Editing a nanobody against an Actinomycetes peptidase S24/S26A/S26B/S26C domain-containing protein

Target sequence: MRFFAARVSGPSMVPTLRSGDLILARRTTSARPGDVVVARFRSRPDLLVVKRVVRAEAGGWWLVSDNGLTSDDSRAYGVADVVGRVIARYWPSPRSVMRHKGTGVTEP

Starting nanobody (VHH) sequence: QVQLVESGGGSVQAGGSLRLSCAASGVTDSIYLMGWFRQAPGKQREFVAAIVVENGSTYYADSVKGRFTITRDNAKNTMYLQMDSLKPEDTAVYYCNALVVSRTDNVYNYWGQGTQVTVSS

Folding the sequences together gives this model.
């Protein structure tokens, strides 16, 4: 199972992703700065989240929300483990989910 | 390179049913999602339903949930949309889509040419 789909919940990735969006992620435990990932905070192992990678830290990843009005990310919960890298949004319309600017991410 | 051909569109009275098919051909082993979208005149194309190829999980727009069913025949690379309890508001051109991911994680969308569904009151 190289990929999985998920629904985005909550506003933390606005404007990149909105609550209810259907996304496709590549199953992986690794990431690069600027990737959008599906992950679990080590402090909240039953919570699956979608966030943007800032850096590697302590054998895991420091993540932030794209929505500047939220801080329900590593600022609150610390280091996370990546479950997958978000590569596309399929609903409301199919589009690539871009890595942070300057990374060379290909649009559909 | 993926080619998609829709079929099964037509005219039906409200409350009726239609079954759409989308046959995929070409290099189909990298298709990870397939779905149906529709576009009514003067409106933007909107999502209807999707199926994850690998595990068969399905997703529906709220407006069609409980009335439409998406399925896929893996052996034939064919996706279906069973549309029951049709309403005039379902009138649109229906497009199938296949989402392909390359080995380098480039994302490509392939679209069919569309099939017309017309629901009269």
């Amino acid at each position: 199972m190289r990929f999985f789909a998920a629904r985005v919940s909550g506003p933390s990735m606005v404007p990149t992703l909105r609550s209810g969006d259907l996304i496709l992620a590549r199953r992986t435990t690794s990431a690069r700065p600027g990737d959008v990932v599906v992950a679990r905070f080590r402090s909240r192992p039953d919570l699956l989240v979608v966030k943007r990678v800032v850096r590697a830290e302590a054998g895991g990843w420091w993540l932030v929300s794209d929505n500047g009005l939220t801080s329900d990310d590593s600022r609150a919960y610390g280091v996370a483990d990546v479950v997958g890298r978000v590569i596309a949004r399929y609903w409301p319309s199919p589009r690539s989910v871009m890595r942070h600017k300057g990374t060379g991410v290909t649009e559909p | 390179q993926v080619q998609l051909v829709e079929s099964g569109g037509g005219s039906v009275q409200a409350g009726g049913s239609l079954r759409l098919s989308c046959a995929a051909s070409g290099v189909t082993d990298s298709i990870y999602l397939m779905g149906w979208f529709r576009q009514a005149p003067g409106k933007q194309r909107e999502f209807v339903a999707a199926i994850v190829v690998e595990n068969g999980s399905t997703y529906y727009a709220d407006s069609v949930k409980g009335r439409f069913t998406i399925t896929r025949d893996n052996a034939k690379n064919t996706m279906y949309l069973q549309m029951d309890s049709l309403k005039p508001e379902d009138t649109a051109v229906y497009y199938c889509n296949a989402l392909v991911v390359s080995r380098t994680d480039n994302v490509y969308n392939y679209w069919g040419q569309g099939t017309q569904v017309t629901v009269s009151s």

The site on this peptidase-domain protein combined strand residues, including Phe3, Ala5, Leu24, Arg26, Arg85, Ile87 and Tyr90, with the N-terminus and the loop around Pro94. At the start, the binder's CDRs and framework Phe37 and Phe47 surrounded target Tyr90, while CDR1 and CDR2 also reached the N-terminal residues. Numbering is sequential along each chain, so it may differ from antibody schemes. All structures and binding effects here were predicted by computation, and none was measured.

1. L33I, in CDR1, ranked higher than the starting design and became the running best. Binder Leu33 had touched target Leu24 and Tyr90, whereas isoleucine, which branches closer to the backbone, kept only Tyr90 in this model. The contacts did not explain the gain.

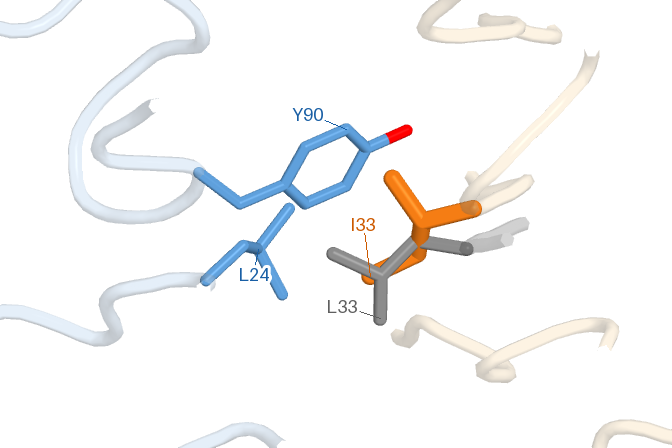
L33I beside target Leu24 and Tyr90, with the old side chain gray, the new one orange and target residues blue. Here and below, any dashes link polar atoms that lie close in one sampled model; some don't hold up in repeat predictions, and the text doesn't count them.

2. Y32Q was predicted to bind far better and was carried forward. The CDR1 tyrosine had rested against target Phe3; glutamine kept that contact and added Leu24. Its slimmer, more flexible side chain may have fitted this hydrophobic patch better than a rigid ring.

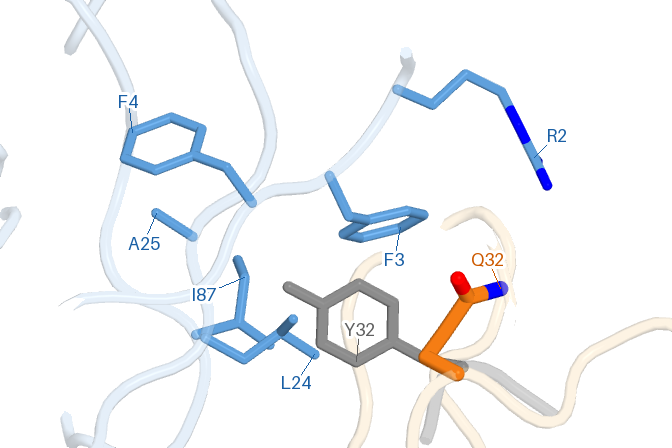
Y32Q and nearby target residues, including Phe3 and Leu24.

3. N55D ranked about level with the running best and was not kept. Both side chains at this CDR2 position touched target Met1, although neighbouring binder Glu54 lost its own contact with Met1. The added charge found no salt-bridge partner.

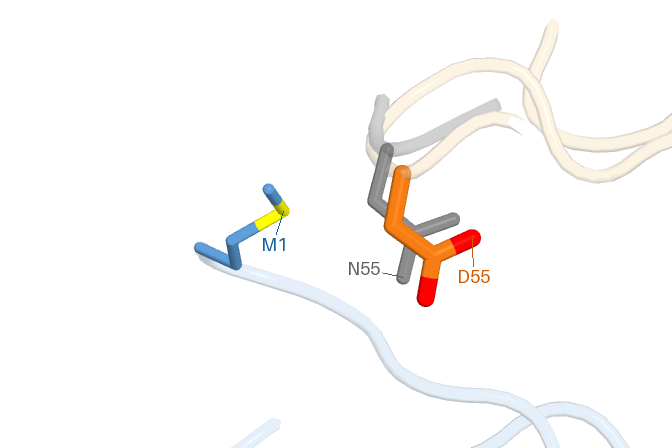
N55D next to target Met1.

4. N97L/S102T/D105S, all in CDR3, ranked far lower and was discarded. Leucine could not make binder Asn97's side-chain hydrogen bond to target Tyr90 and only grazed Tyr90 and Pro94. Binder Gly35 also lost its backbone hydrogen bond to Tyr90, and Phe37 its contact with Pro94. Ser105 replaced salt bridges to target Arg26 and Arg85 with hydrogen bonds, while position 102 stayed marginal. A looser hold on Tyr90 was a plausible cause, but no edit was isolated.

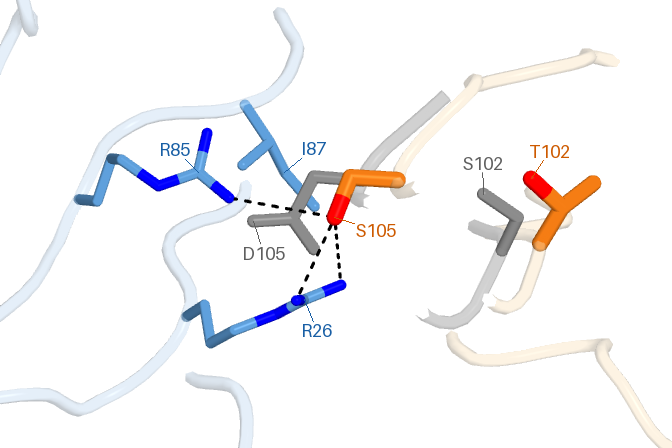
D105S and S102T with target Arg26, Arg85 and Ile87.

5. With V52I/N55D, predicted affinity was higher, and both edits entered the running best. Binder Val52 had hardly reached target Ala5, whereas the longer isoleucine settled against it. Asp55 made no steady contact here, and binder Val107 lost target Ile87. Since N55D alone had been neutral, better filling at position 52 was the likelier source of the gain.

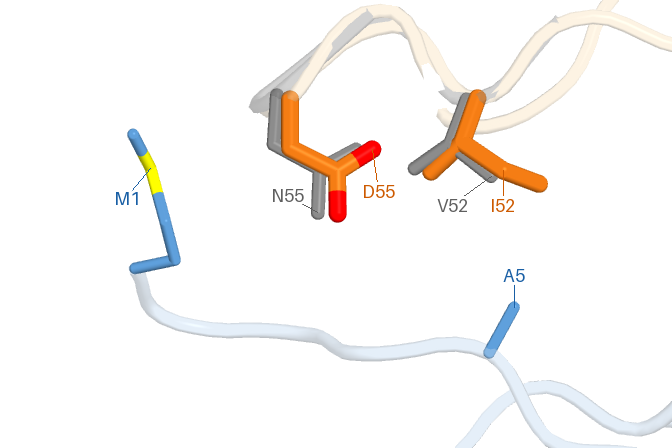
V52I and N55D with target Met1 and Ala5.

6. E54M was inferior by the score and was dropped. Binder Glu54 had lain along target Met1, Arg2 and Phe3, hydrogen bonding to the backbone of Arg2 and Phe3 and forming a salt bridge with Arg2. Methionine retained only the Met1 contact, suggesting that similar length could not substitute for the carboxylate.

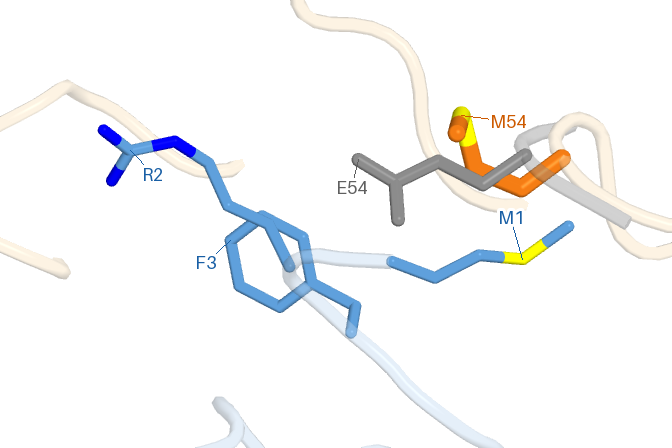
E54M beside target Met1, Arg2 and Phe3.

7. S102T/Y108K/N109T ranked higher, and this candidate became the running best. Binder position 102 still only brushed target Arg26, position 108 had no steady contact before or after, and Thr109 touched target Pro94 less than asparagine had. These contacts offered no explanation, and no single edit could be credited.

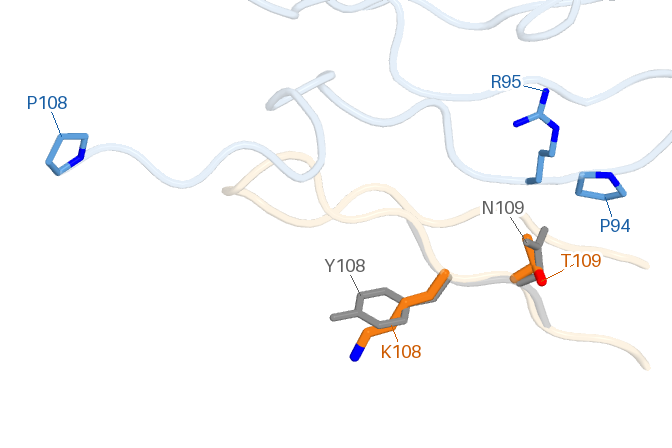
N109T and Y108K with target Pro94, Arg95 and Pro108.

8. D55E/D105N left predicted affinity about unchanged and was not adopted. Binder Glu55 kept target Met1 and added a contact with Phe4 and a hydrogen bond to the Ala5 backbone. Asn105 hydrogen bonded to target Arg26 but gave up the salt bridges and Ile87. Either gains and losses cancelled, or neither edit mattered much.

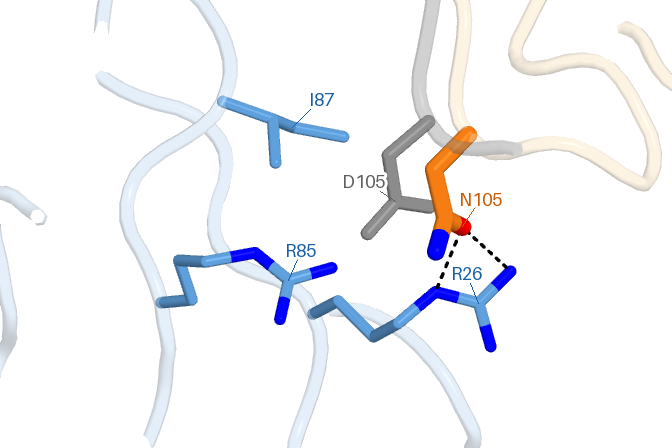
D105N with target Arg26, Arg85 and Ile87.

9. E54L was predicted to bind worse, so Glu54 stayed. Leucine leaned on target Phe3 but could supply neither the hydrogen bonds to the target backbone nor the Arg2 salt bridge. As with methionine, hydrophobic contact seemed a poor trade for polar pairing.

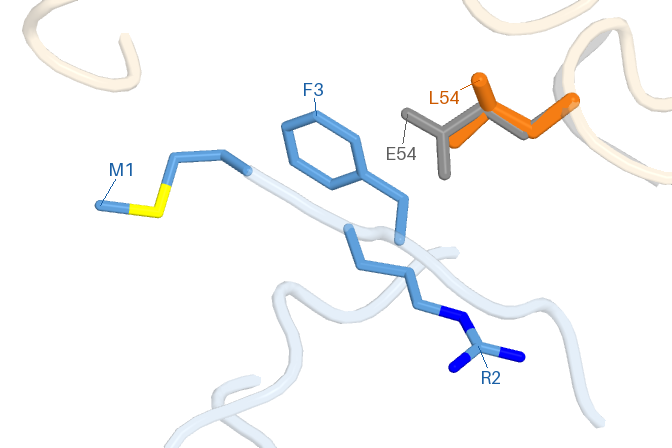
E54L near target Met1, Arg2 and Phe3.

10. G35L ranked lower and was set aside. Binder Gly35's backbone hydrogen bond to target Tyr90 gave way to side-chain contact. Binder Ile52 and Tyr59 now touched Tyr90, but Phe37 and Phe47 no longer did, and Asn97 lost a hydrogen bond to it. The added bulk probably disturbed how the tyrosine sat in its pocket.

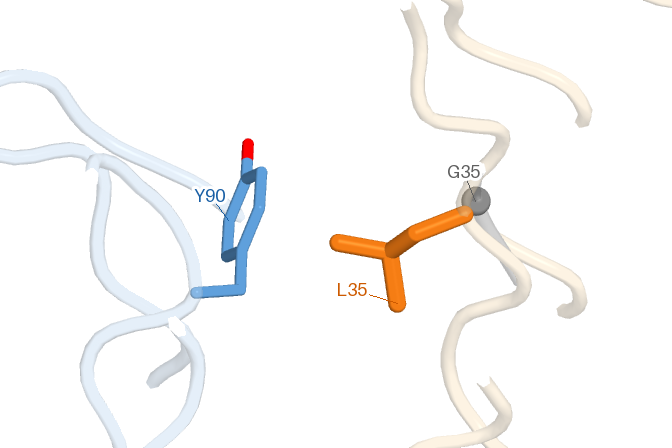
G35L beside target Tyr90.

11. N97D lowered predicted affinity and was not kept. Aspartate still touched and hydrogen bonded to target Tyr90, but Asn97's backbone hydrogen bond disappeared, as did binder Leu99's contact with target Ala88. With shape nearly unchanged, the cost may have come from placing a charge in a largely nonpolar pocket.

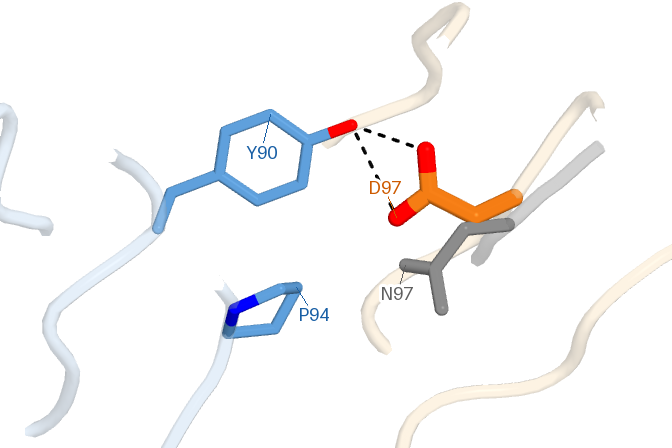
N97D with target Tyr90 and Pro94.

12. I52V/E54L/T109F was far inferior by the score and was rejected. Binder Val52 scarcely reached target Ala5, and Leu54 lost the polar bonds to the target's N-terminus. Phe109 gained contacts with target Tyr90, Pro94 and Arg95, yet these did not rescue the candidate. The drop exceeded that of E54L alone, suggesting that one or both of the other edits contributed.

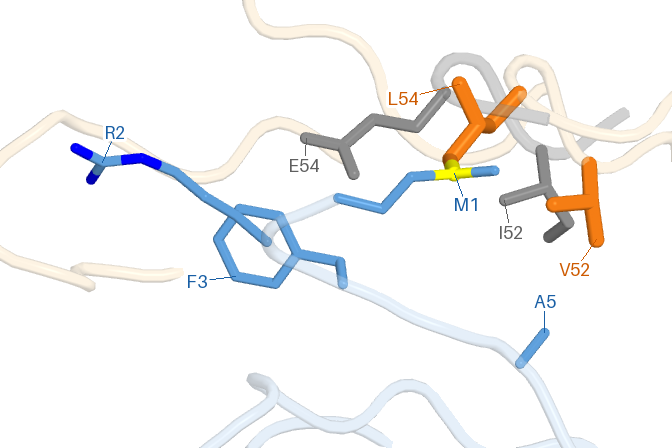
E54L and I52V with target Met1, Arg2, Phe3 and Ala5.

13. G35H was predicted to bind far worse, and glycine remained. Histidine hydrogen bonded to the backbone of target Tyr90 and touched Pro94, but binder Phe37 and Phe47 again lost Tyr90, and Ile52 lost Ala5. Both larger residues at position 35 thus broke the same aromatic contacts, which pointed to a lack of room.

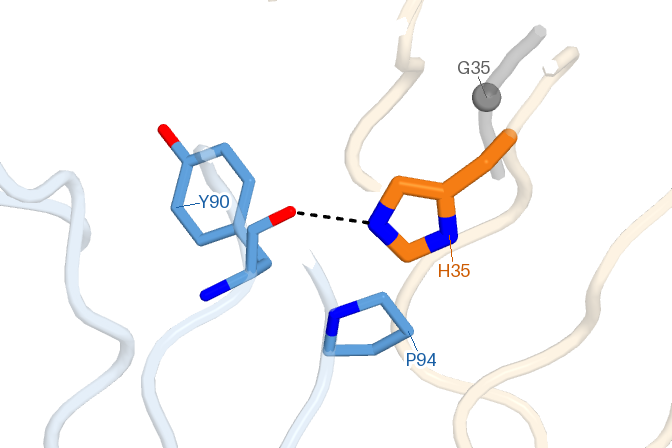
G35H beside target Tyr90 and Pro94.

14. D29L ranked about the same, leaving the running best unchanged. Neither residue at this CDR1 position made steady target contact, which probably explained why so large a chemical change was tolerated. Binder Gln32 lost target Leu24, and Leu99 lost Ala88, without evident cost.

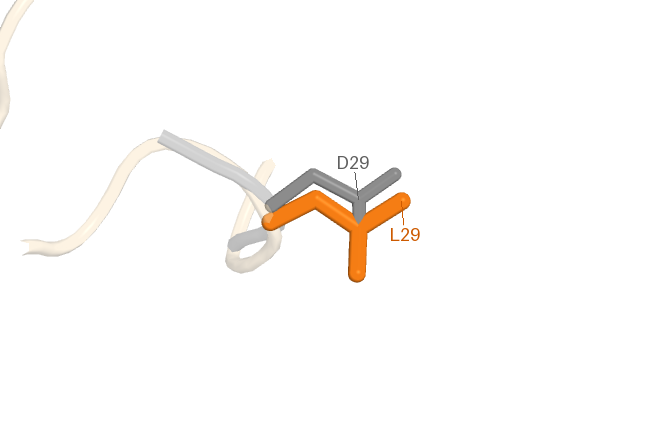
D29L, with no target residue close enough to be drawn.

15. For E54P, predicted affinity was lower, and the edit was dropped. Proline touched only target Met1, without glutamate's hydrogen bonds or salt bridge, and binder Tyr59, Leu99 and Asp105 also lost contacts. Its ring may have constrained CDR2, but the missing carboxylate was common to every replacement here.

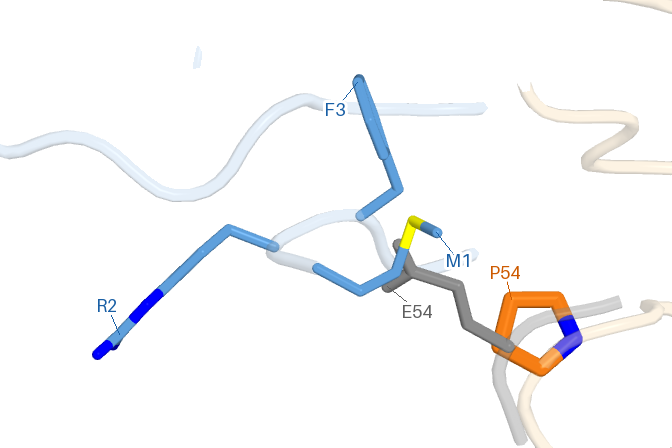
E54P with target Met1, Arg2 and Phe3.

16. D55N/V107A was predicted to bind about equally well and was not carried forward. Binder position 55 touched target Met1 either way. Ala107 gave up valine's contacts with target Ile87 and Ala88 but stayed against Ser96 and gained a backbone hydrogen bond to it, which may have compensated.

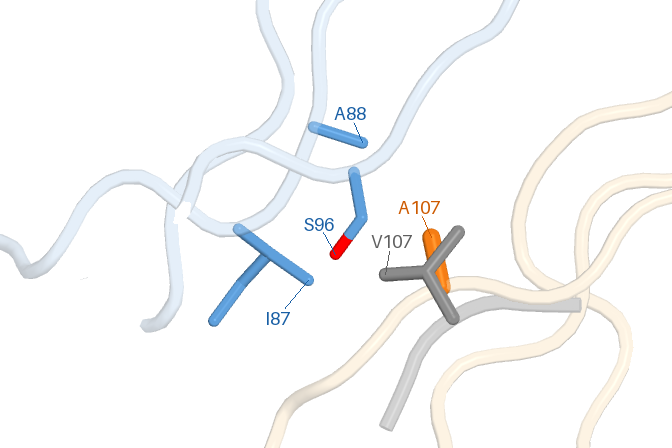
V107A with target Ile87, Ala88 and Ser96.

17. L99H ranked far lower and was discarded. Binder Leu99 had lain against target Ala88 and Tyr90; histidine kept Tyr90 but exchanged Ala88 for Pro94. Binder Gln32, Glu54 and Val107 lost contacts with target Leu24, Phe3 and Ser96, respectively. Neutral candidates had also lost Ala88, so a likelier cause was a polar ring fitting poorly here and unsettling the wider interface.

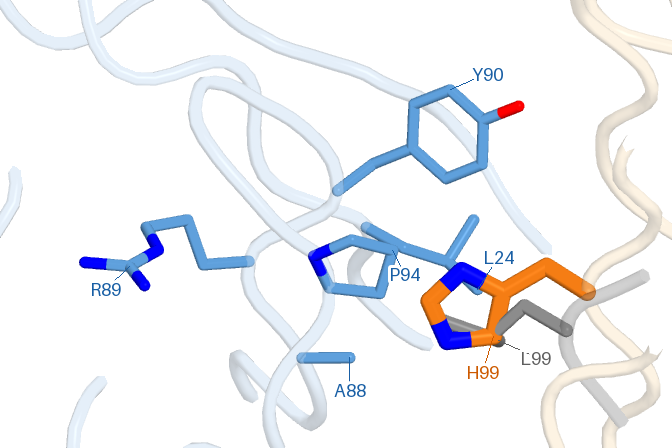
L99H among target Leu24, Ala88, Arg89, Tyr90 and Pro94.

The overall best was candidate 7, carrying Y32Q/L33I/V52I/N55D/S102T/Y108K/N109T. It ranked far higher than the start, and its interface was predicted with confidence.

Final sequence: QVQLVESGGGSVQAGGSLRLSCAASGVTDSIQIMGWFRQAPGKQREFVAAIIVEDGSTYYADSVKGRFTITRDNAKNTMYLQMDSLKPEDTAVYYCNALVVTRTDNVKTYWGQGTQVTVSS

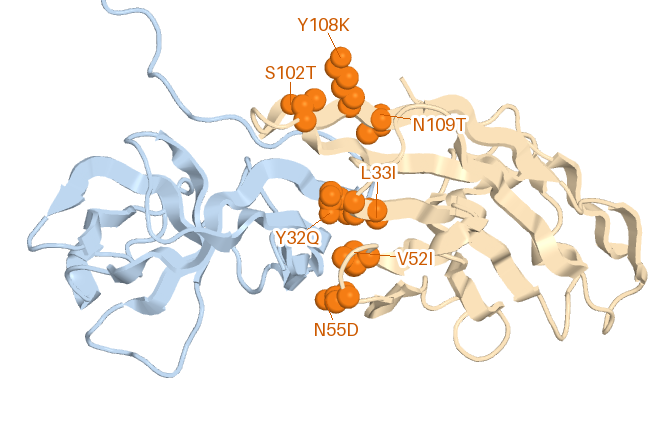
The final complex, with the target pale blue, the binder pale orange and side chains that differ from the start as orange spheres.

The predictions favored a binder that enclosed target Tyr90 without crowding it: glycine at 35, neutral, hydrogen-bonding asparagine at 97 and aliphatic leucine at 99, alongside Phe37 and Phe47, which were never varied. At the target's N-terminus they favored Glu54, whose carboxylate paired with Arg2 and the backbone. Across the strands they preferred Gln32 against target Phe3 and Leu24, Ile33 against Leu24 and Tyr90 in the final model, and probably Ile52 against Ala5. Binder Asp105 complemented target Arg26 and Arg85, although its charge was not shown to be essential, and positions 29 and 55 appeared tolerant. The edits to avoid, by these predictions, were bulk at 35, nonpolar replacements at 54, a negative charge at 97 and histidine at 99.